The target was an SCP-2 sterol transfer family protein from Gammaproteobacteria, possibly a single domain of it.

Target sequence: MTKFDLLLVFMAGRMQYLSHHHAGFMAMLHNRQFVIQLQTSDMSSVRYFSIKNRRIRSHAQAHNKPDFSLSFKDADYAVKILSKATPMAFMKGMQEGNIKMEGDFGLLMWFNNAAKYLQPDVPKPVRQAIKWVKSQRQNKRQAA

Starting nanobody, numbered sequentially along the chain: EVQLVESGGGLVQAGGSLRLSCVASGITISDEFTAWYRQPPGNERDWVATIFDEKTYYADSVKGRFTVSRDNAKNTLYLQMNSLEPEDTATYYCWDDSNYIWGQGTLVTVSS

Predicted starting complex, target first:
Amino acid sequence: MTKFDLLLVFMAGRMQYLSHHHAGFMAMLHNRQFVIQLQTSDMSSVRYFSIKNRRIRSHAQAHNKPDFSLSFKDADYAVKILSKATPMAFMKGMQEGNIKMEGDFGLLMWFNNAAKYLQPDVPKPVRQAIKWVKSQRQNKRQAA
Amino acid sequence: EVQLVESGGGLVQAGGSLRLSCVASGITISDEFTAWYRQPPGNERDWVATIFDEKTYYADSVKGRFTVSRDNAKNTLYLQMNSLEPEDTATYYCWDDSNYIWGQGTLVTVSS
Repeated sequence: MTKFDLLLVFMAGRMQYLSHHHAGFMAMLHNRQFVIQLQTSDMSSVRYFSIKNRRIRSHAQAHNKPDFSLSFKDADYAVKILSKATPMAFMKGMQEGNIKMEGDFGLLMWFNNAAKYLQPDVPKPVRQAIKWVKSQRQNKRQAA
Repeated sequence: EVQLVESGGGLVQAGGSLRLSCVASGITISDEFTAWYRQPPGNERDWVATIFDEKTYYADSVKGRFTVSRDNAKNTLYLQMNSLEPEDTATYYCWDDSNYIWGQGTLVTVSS
């Protein structure tokens, strides 16, 4: 079992928890129905996430017809990119041939937004402080 | 310092067209992931369109009606909005990923 497999299990459990306990994440599920699949290019790791009627189900197998999929060149790379979870990181990975995306680009934007709730390495108060600092930098010249 | 300034919003009849501009400073827009978002009255911001590595991407609700483009010499991102519908009424924002900043927004009102 790779670090990527463990991350996928964590993501599944975390999203299930948030779907019952976090208003912001619950709003992201409202009126949504789709399947997102994450995998390595050799399919040695694969999991899909099914979103329907505010429910999230997940299975460690390929889905017949995912609406959106990301194929990472290998497990270590997948963990690296998912730790950042920014549109730029995904786009650069695709540009470099290390990520293959299939399906609706709007679901990449959805996934990136959802992933912000899943970042276990940076507690929410710290992430909000970083955003606050960035907003102060943007406003600094206007205040002078 | 990084700034994004949107312009081109206004009042337009359904079926009409508008072109929005987002002028960037402090970054080179061709090196960034920048995107158009919109916030309808009383709702959250939704992604609309982006251009990256000369490819364009659109939300399903605007495909075929909106066109995103970039002028690298002017460091400007554009959104051409055609066949506007009342549902397109929103404040439109330009966003930059790497600096996590928003412009001030430009209001688009589509009357029926």

All structures and outcomes reported here were predicted by computation, and none was measured experimentally.

## Candidate 1: E32D+Y100D

E32D+Y100D outperformed the starting design in silico and became the current lead. In the binder's CDR3, Tyr100 had only grazed target Lys134, whereas Asp100 formed a salt bridge with target Lys116. In CDR1, Asp32 brushed target Met88 just as Glu32 had. The new charge pair was the likelier source of the gain, although the mutations were not tested separately.

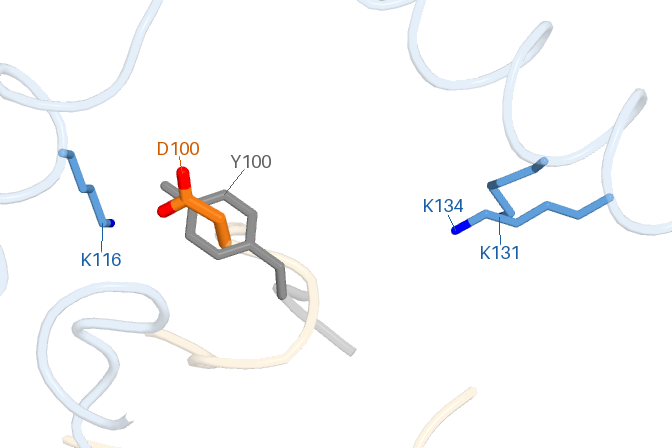
Y100D with target Lys116, Lys131 and Lys134, showing the old side chain in gray, the new in orange and target residues in blue. Only one of the repeated predictions is pictured each time, with dashes for its possible hydrogen bonds; the text goes by what most predictions agree on, which may be fewer bonds.

## Candidate 2: S98V+N99P

With S98V+N99P, the candidate underperformed the current lead in silico by a wide margin and had no reliable pose. Neither Ser98 nor Asn99 in CDR3 had made steady contact with the target, so lost contacts did not explain the result. Valine and proline both restrict the backbone, which may have been unfavorable in this sequence context.

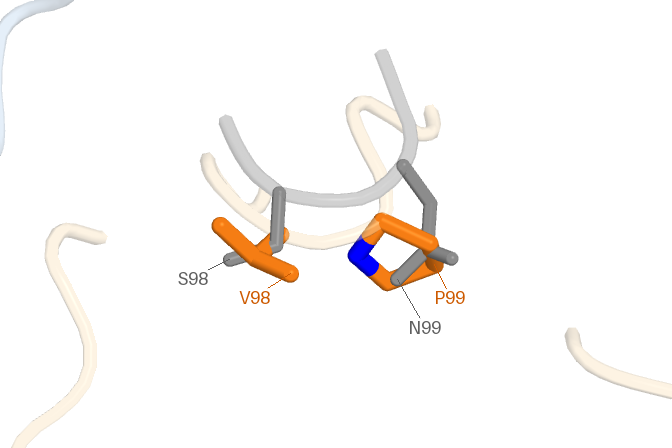
S98V+N99P laid onto the earlier design's pose, with no target residue close enough to draw.

## Candidate 3: F52D

F52D heavily underperformed in silico. Phe52 in CDR2 had rested against target Met88 and Met91, whose flexible, nonpolar side chains mold well around an aromatic ring. Aspartate offered a charge and little surface in its place, which probably explains why no credible complex emerged.

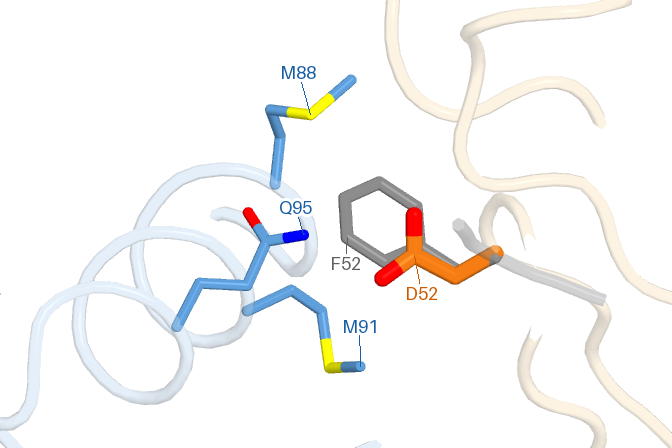
F52D laid onto the earlier design's pose, beside target Met88, Met91 and Gln95.

## Candidate 4: D53T+D97T

The pair D53T+D97T also underperformed badly in silico, leaving the binder's placement uncertain. Asp53 in CDR2 had hydrogen-bonded to target Gln95, while Asp97 in CDR3 had lain against target Pro87 and hydrogen-bonded to the backbone of Met88. Neutral, branched threonine may have reproduced these interactions poorly, but neither mutation could be singled out.

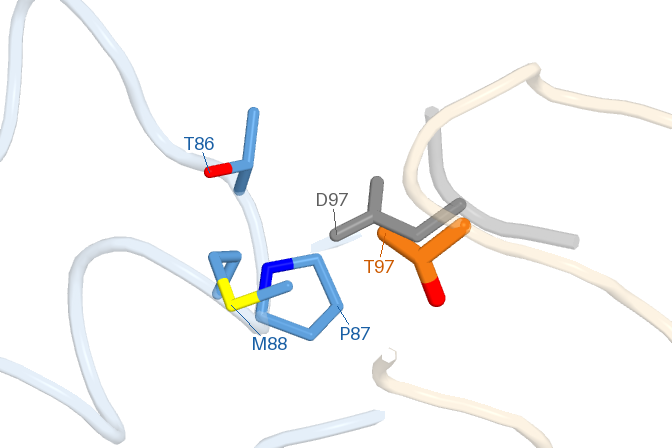
D97T laid onto the earlier design's pose, near target Thr86, Pro87 and Met88.

## Candidate 5: F33L

F33L sharply underperformed the current lead in silico. Phe33 in CDR1 had occupied a hydrophobic patch formed by target Pro87, Met91, Phe105 and Met109. Leucine was also nonpolar, yet gave no dependable pose, suggesting that the size and flat face of the ring mattered.

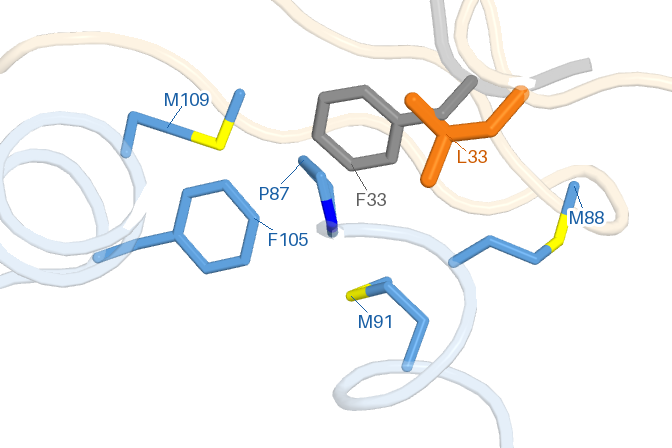
F33L with target Pro87, Met88, Met91, Phe105 and Met109.

## Candidate 6: D97G+D100Y

Combining D97G+D100Y produced a candidate that greatly underperformed in silico and could not be placed with confidence. Glycine removed the side chain that had met target Pro87 and Met88, and probably loosened CDR3. Tyrosine gave up the salt bridge to target Lys116. Because the starting design had accommodated Tyr100, suspicion fell more on Gly97, without proof.

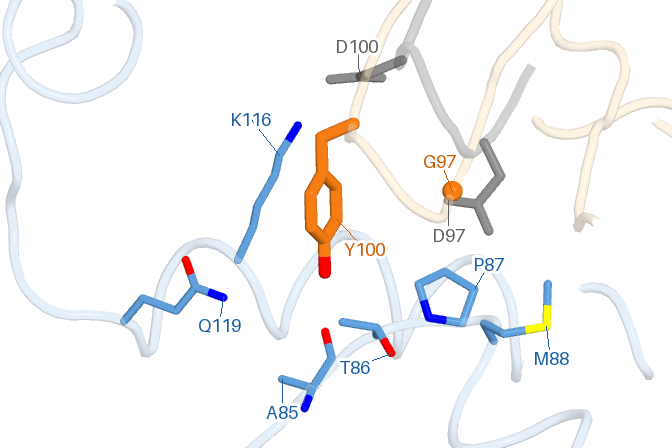
D97G+D100Y with target Ala85, Thr86, Pro87, Met88, Lys116 and Gln119.

## Candidate 7: Y57A

In silico, Y57A underperformed by a large margin. Tyr57 in CDR2 had covered target Met91 and Phe105. The methyl group of alanine was presumably too small to shield that nonpolar surface, and the complex was no longer well defined.

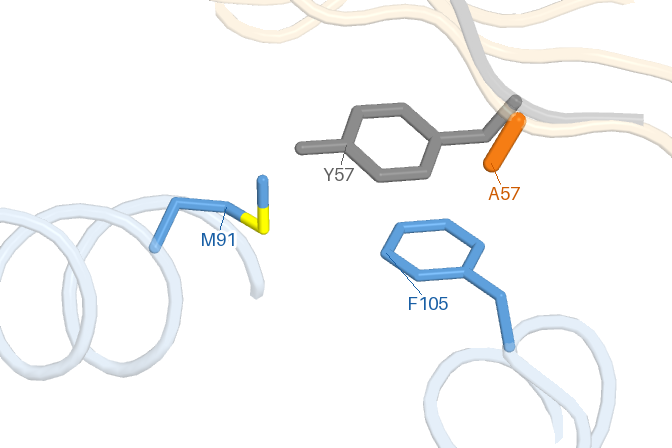
Y57A laid onto the earlier design's pose, next to target Met91 and Phe105.

## Candidate 8: F52L+Y57F

F52L+Y57F severely underperformed the current lead in silico and yielded no trustworthy pose. Both CDR2 positions had touched target Met91, with Phe52 also reaching Met88 and Tyr57 reaching Phe105. Leucine removed an aromatic ring, whereas phenylalanine removed only a hydroxyl. F52L was therefore the more plausible cause, though it was not isolated.

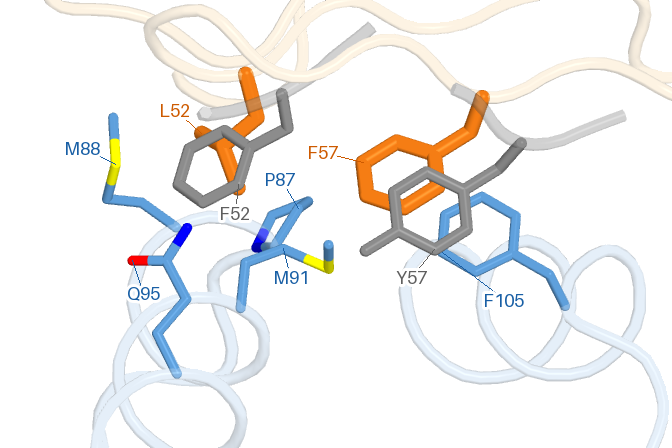
F52L+Y57F with target Pro87, Met88, Met91, Gln95 and Phe105.

## Candidate 9: F52L+Y57V+D97N

The triple mutant F52L+Y57V+D97N underperformed markedly in silico. It replaced both CDR2 rings over target Met88, Met91 and Phe105 with smaller aliphatic groups, and neutralized the binder's Asp97 beside target Pro87 and Met88. Any of these changes could have contributed to the absence of a convincing pose.

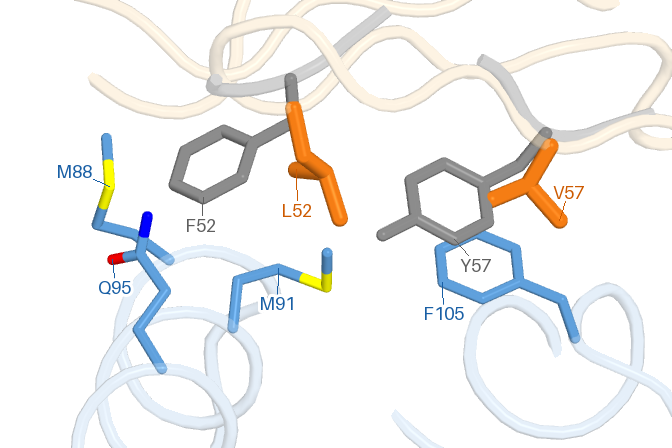
F52L+Y57V laid onto the earlier design's pose, with target Met88, Met91, Gln95 and Phe105.

## Candidate 10: Y57D

Y57D drastically underperformed in silico, again without a reliable complex. A carboxylate replaced the CDR2 ring that had lain on target Met91 and Phe105, neither of which could offset its charge. Together with Y57A, this suggested that the position needed a large nonpolar surface.

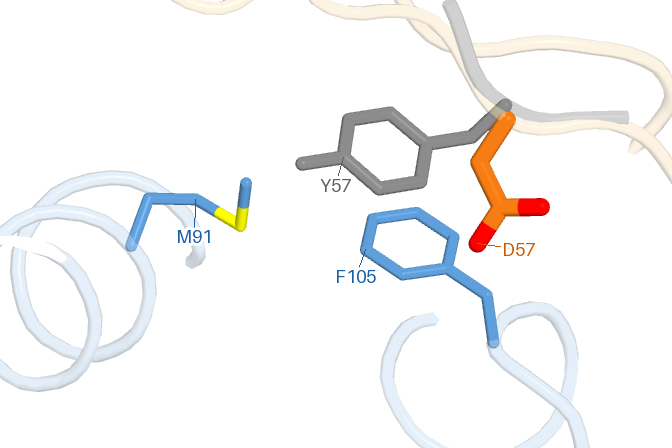
Y57D laid onto the earlier design's pose, beside target Met91 and Phe105.

## Candidate 11: D32E+Y57F+N99P

D32E+Y57F+N99P outperformed the current lead in silico and replaced it. The binder's Phe57 kept the contacts with target Met91 and Phe105, so the tyrosine hydroxyl appeared dispensable. The restored Glu32 still only skimmed target Met88, and Pro99, like Asn99, had no lasting target contact. These unchanged contacts did not explain the gain, but they showed that Phe57 and Pro99 could be accommodated.

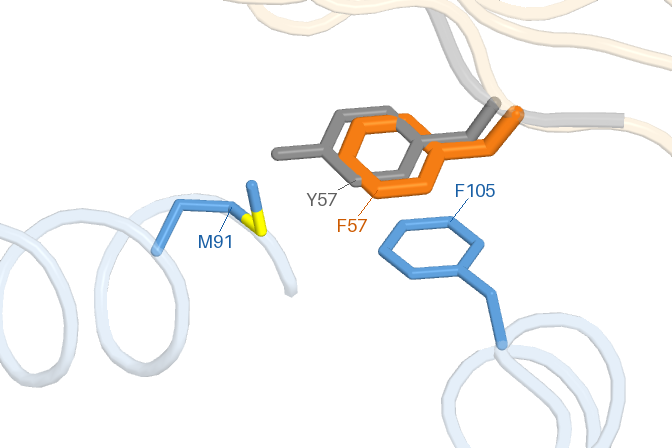
Y57F with target Met91 and Phe105.

## Candidate 12: S98V

Added alone, S98V outperformed the current lead in silico and was carried forward. Ser98 in CDR3 had made no steady contact, whereas Val98 settled against target Thr86 and Ile130, which suited its compact nonpolar side chain, and its backbone hydrogen-bonded to target Lys134.

Contacts also appeared elsewhere. The binder's Val2 met target Lys131, and the backbone of its Gly26 hydrogen-bonded to target Gln138 and the Ser135 backbone. Valine thus seemed to help seat the binder along this target helix. Candidate 2 had carried the same Val98 and Pro99, but with Asp32 and Tyr57, so their effect apparently depended on one or both of those positions.

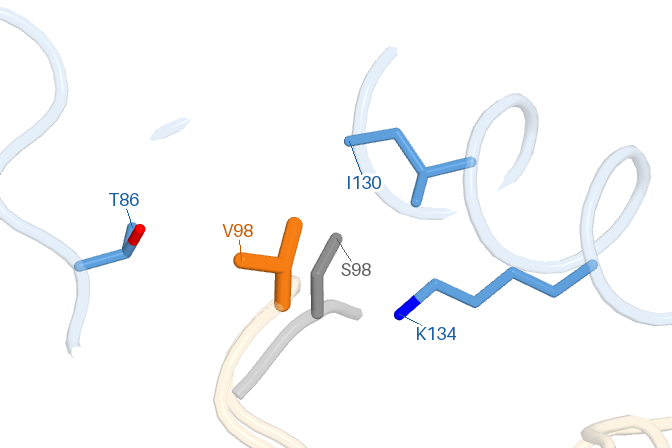
S98V with target Thr86, Ile130 and Lys134, the old binder laid onto the new pose.

## Candidate 13: E32K+T50N+F52S

Against the current lead, E32K+T50N+F52S underperformed steeply in silico and had no well-defined pose. In that lead, binder Glu32 formed a salt bridge with target Lys134, so lysine would have brought like charges together. In CDR2, serine removed the Phe52 ring from target Met88, Met91 and Gln95, while Thr50 had only lightly touched target Phe105. The individual effects remained unresolved.

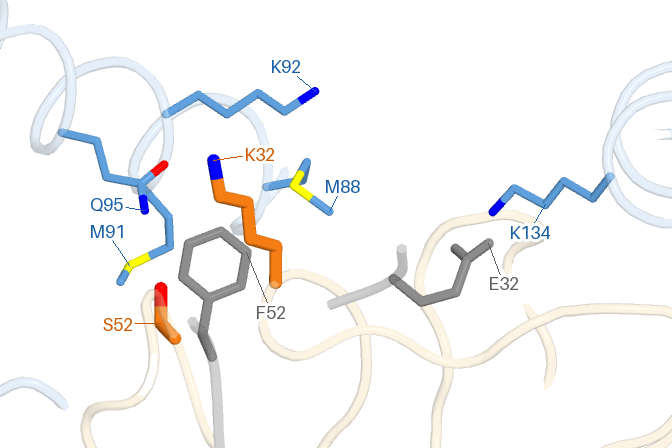
E32K+F52S laid onto the earlier design's pose, with target Met88, Met91, Lys92, Gln95 and Lys134.

## Candidate 14: T50I+F52Y

T50I+F52Y substantially underperformed in silico, and no credible pose was obtained. Isoleucine added bulk where the binder's Thr50 had just reached target Phe105, and tyrosine added a hydroxyl to the ring lying against target Met88, Met91 and Gln95. Crowding or a buried polar group could have been responsible, so the aromatic ring alone offered no guarantee.

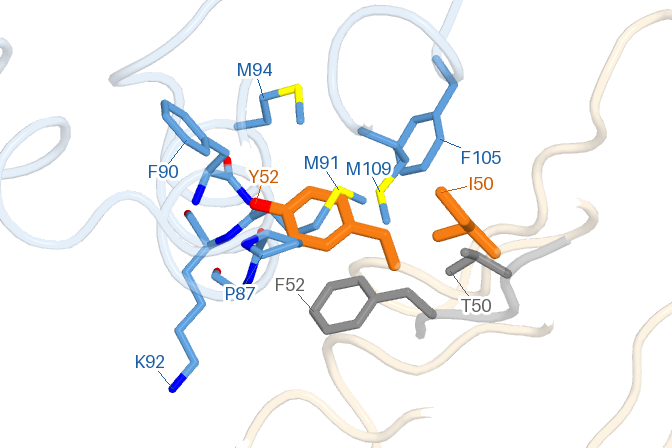
T50I+F52Y laid onto the earlier design's pose, with target Pro87, Met88, Phe90, Met91, Lys92, Met94, Phe105 and Met109.

## Candidate 15: G26H+T28R+D97N

G26H+T28R+D97N left the candidate underperforming by far in silico, with an uncertain pose. In CDR1, histidine may have disturbed the Gly26 backbone that bonded to target Ser135 and Gln138, and arginine introduced a positive charge where Thr28 had touched target Arg141. Asparagine might also have weakened the predicted hydrogen bond from binder Asp97 to the target Met88 backbone. No single cause could be assigned.

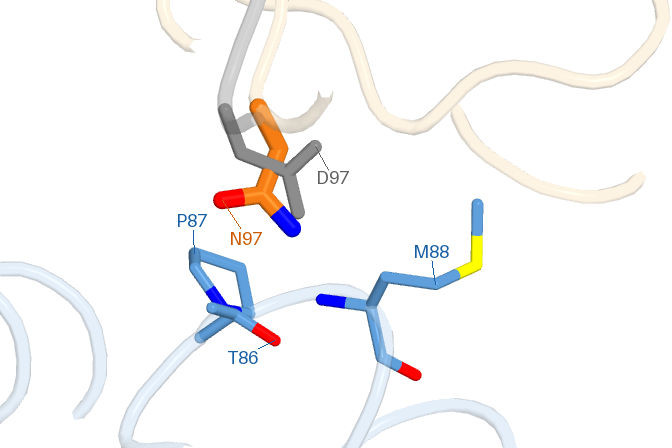
D97N laid onto the earlier design's pose, near target Thr86, Pro87 and Met88.

## The final design and the target's preferences

Candidate 12 was the best overall. It differed from the start by Y57F+S98V+N99P+Y100D, far outperformed it in silico, and had a confidently predicted interface.

Final sequence: EVQLVESGGGLVQAGGSLRLSCVASGITISDEFTAWYRQPPGNERDWVATIFDEKTFYADSVKGRFTVSRDNAKNTLYLQMNSLEPEDTATYYCWDDVPDIWGQGTLVTVSS

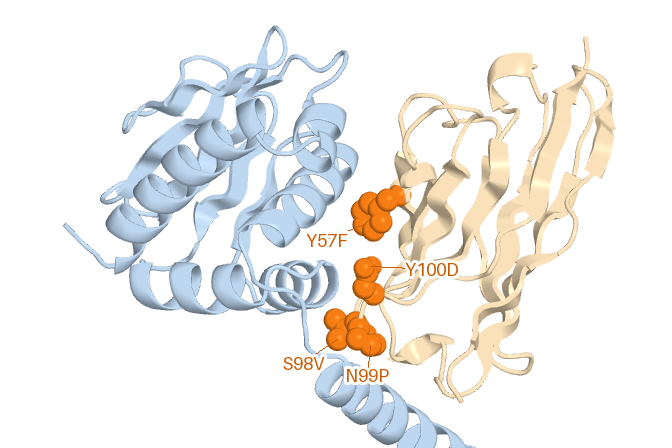
The whole final complex, with the target in pale blue, the binder in pale orange and side chains differing from the start as orange spheres.

The predictions favored aromatic coverage of the target's hydrophobic patch at Pro87, Met88, Met91, Phe105 and Met109. Binder Phe33, Phe52 and Phe57 carried this contact, supported by Trp47 and Trp95, which were never varied. Even leucine was a poor substitute at position 33, and position 57 accepted only the aromatic residues among those tried.

Around this patch, the predictions favored acidic binder residues facing the basic target surface: Asp31 with Arg141, Glu32 and Asp96 with Lys134, and Asp100 with Lys116. Binder Val98 supplied a small nonpolar group for target Thr86 and Ile130, while Pro99 lay along target Arg127, Ile130 and Lys131 in the final complex.

The clearest changes to avoid were shrinking or charging the binder's aromatic core. On weaker evidence from combined mutations, the predictions also favored retaining binder Gly26, Thr50, Asp53 and Asp97, and keeping positive charges away from target Lys134 and Arg141.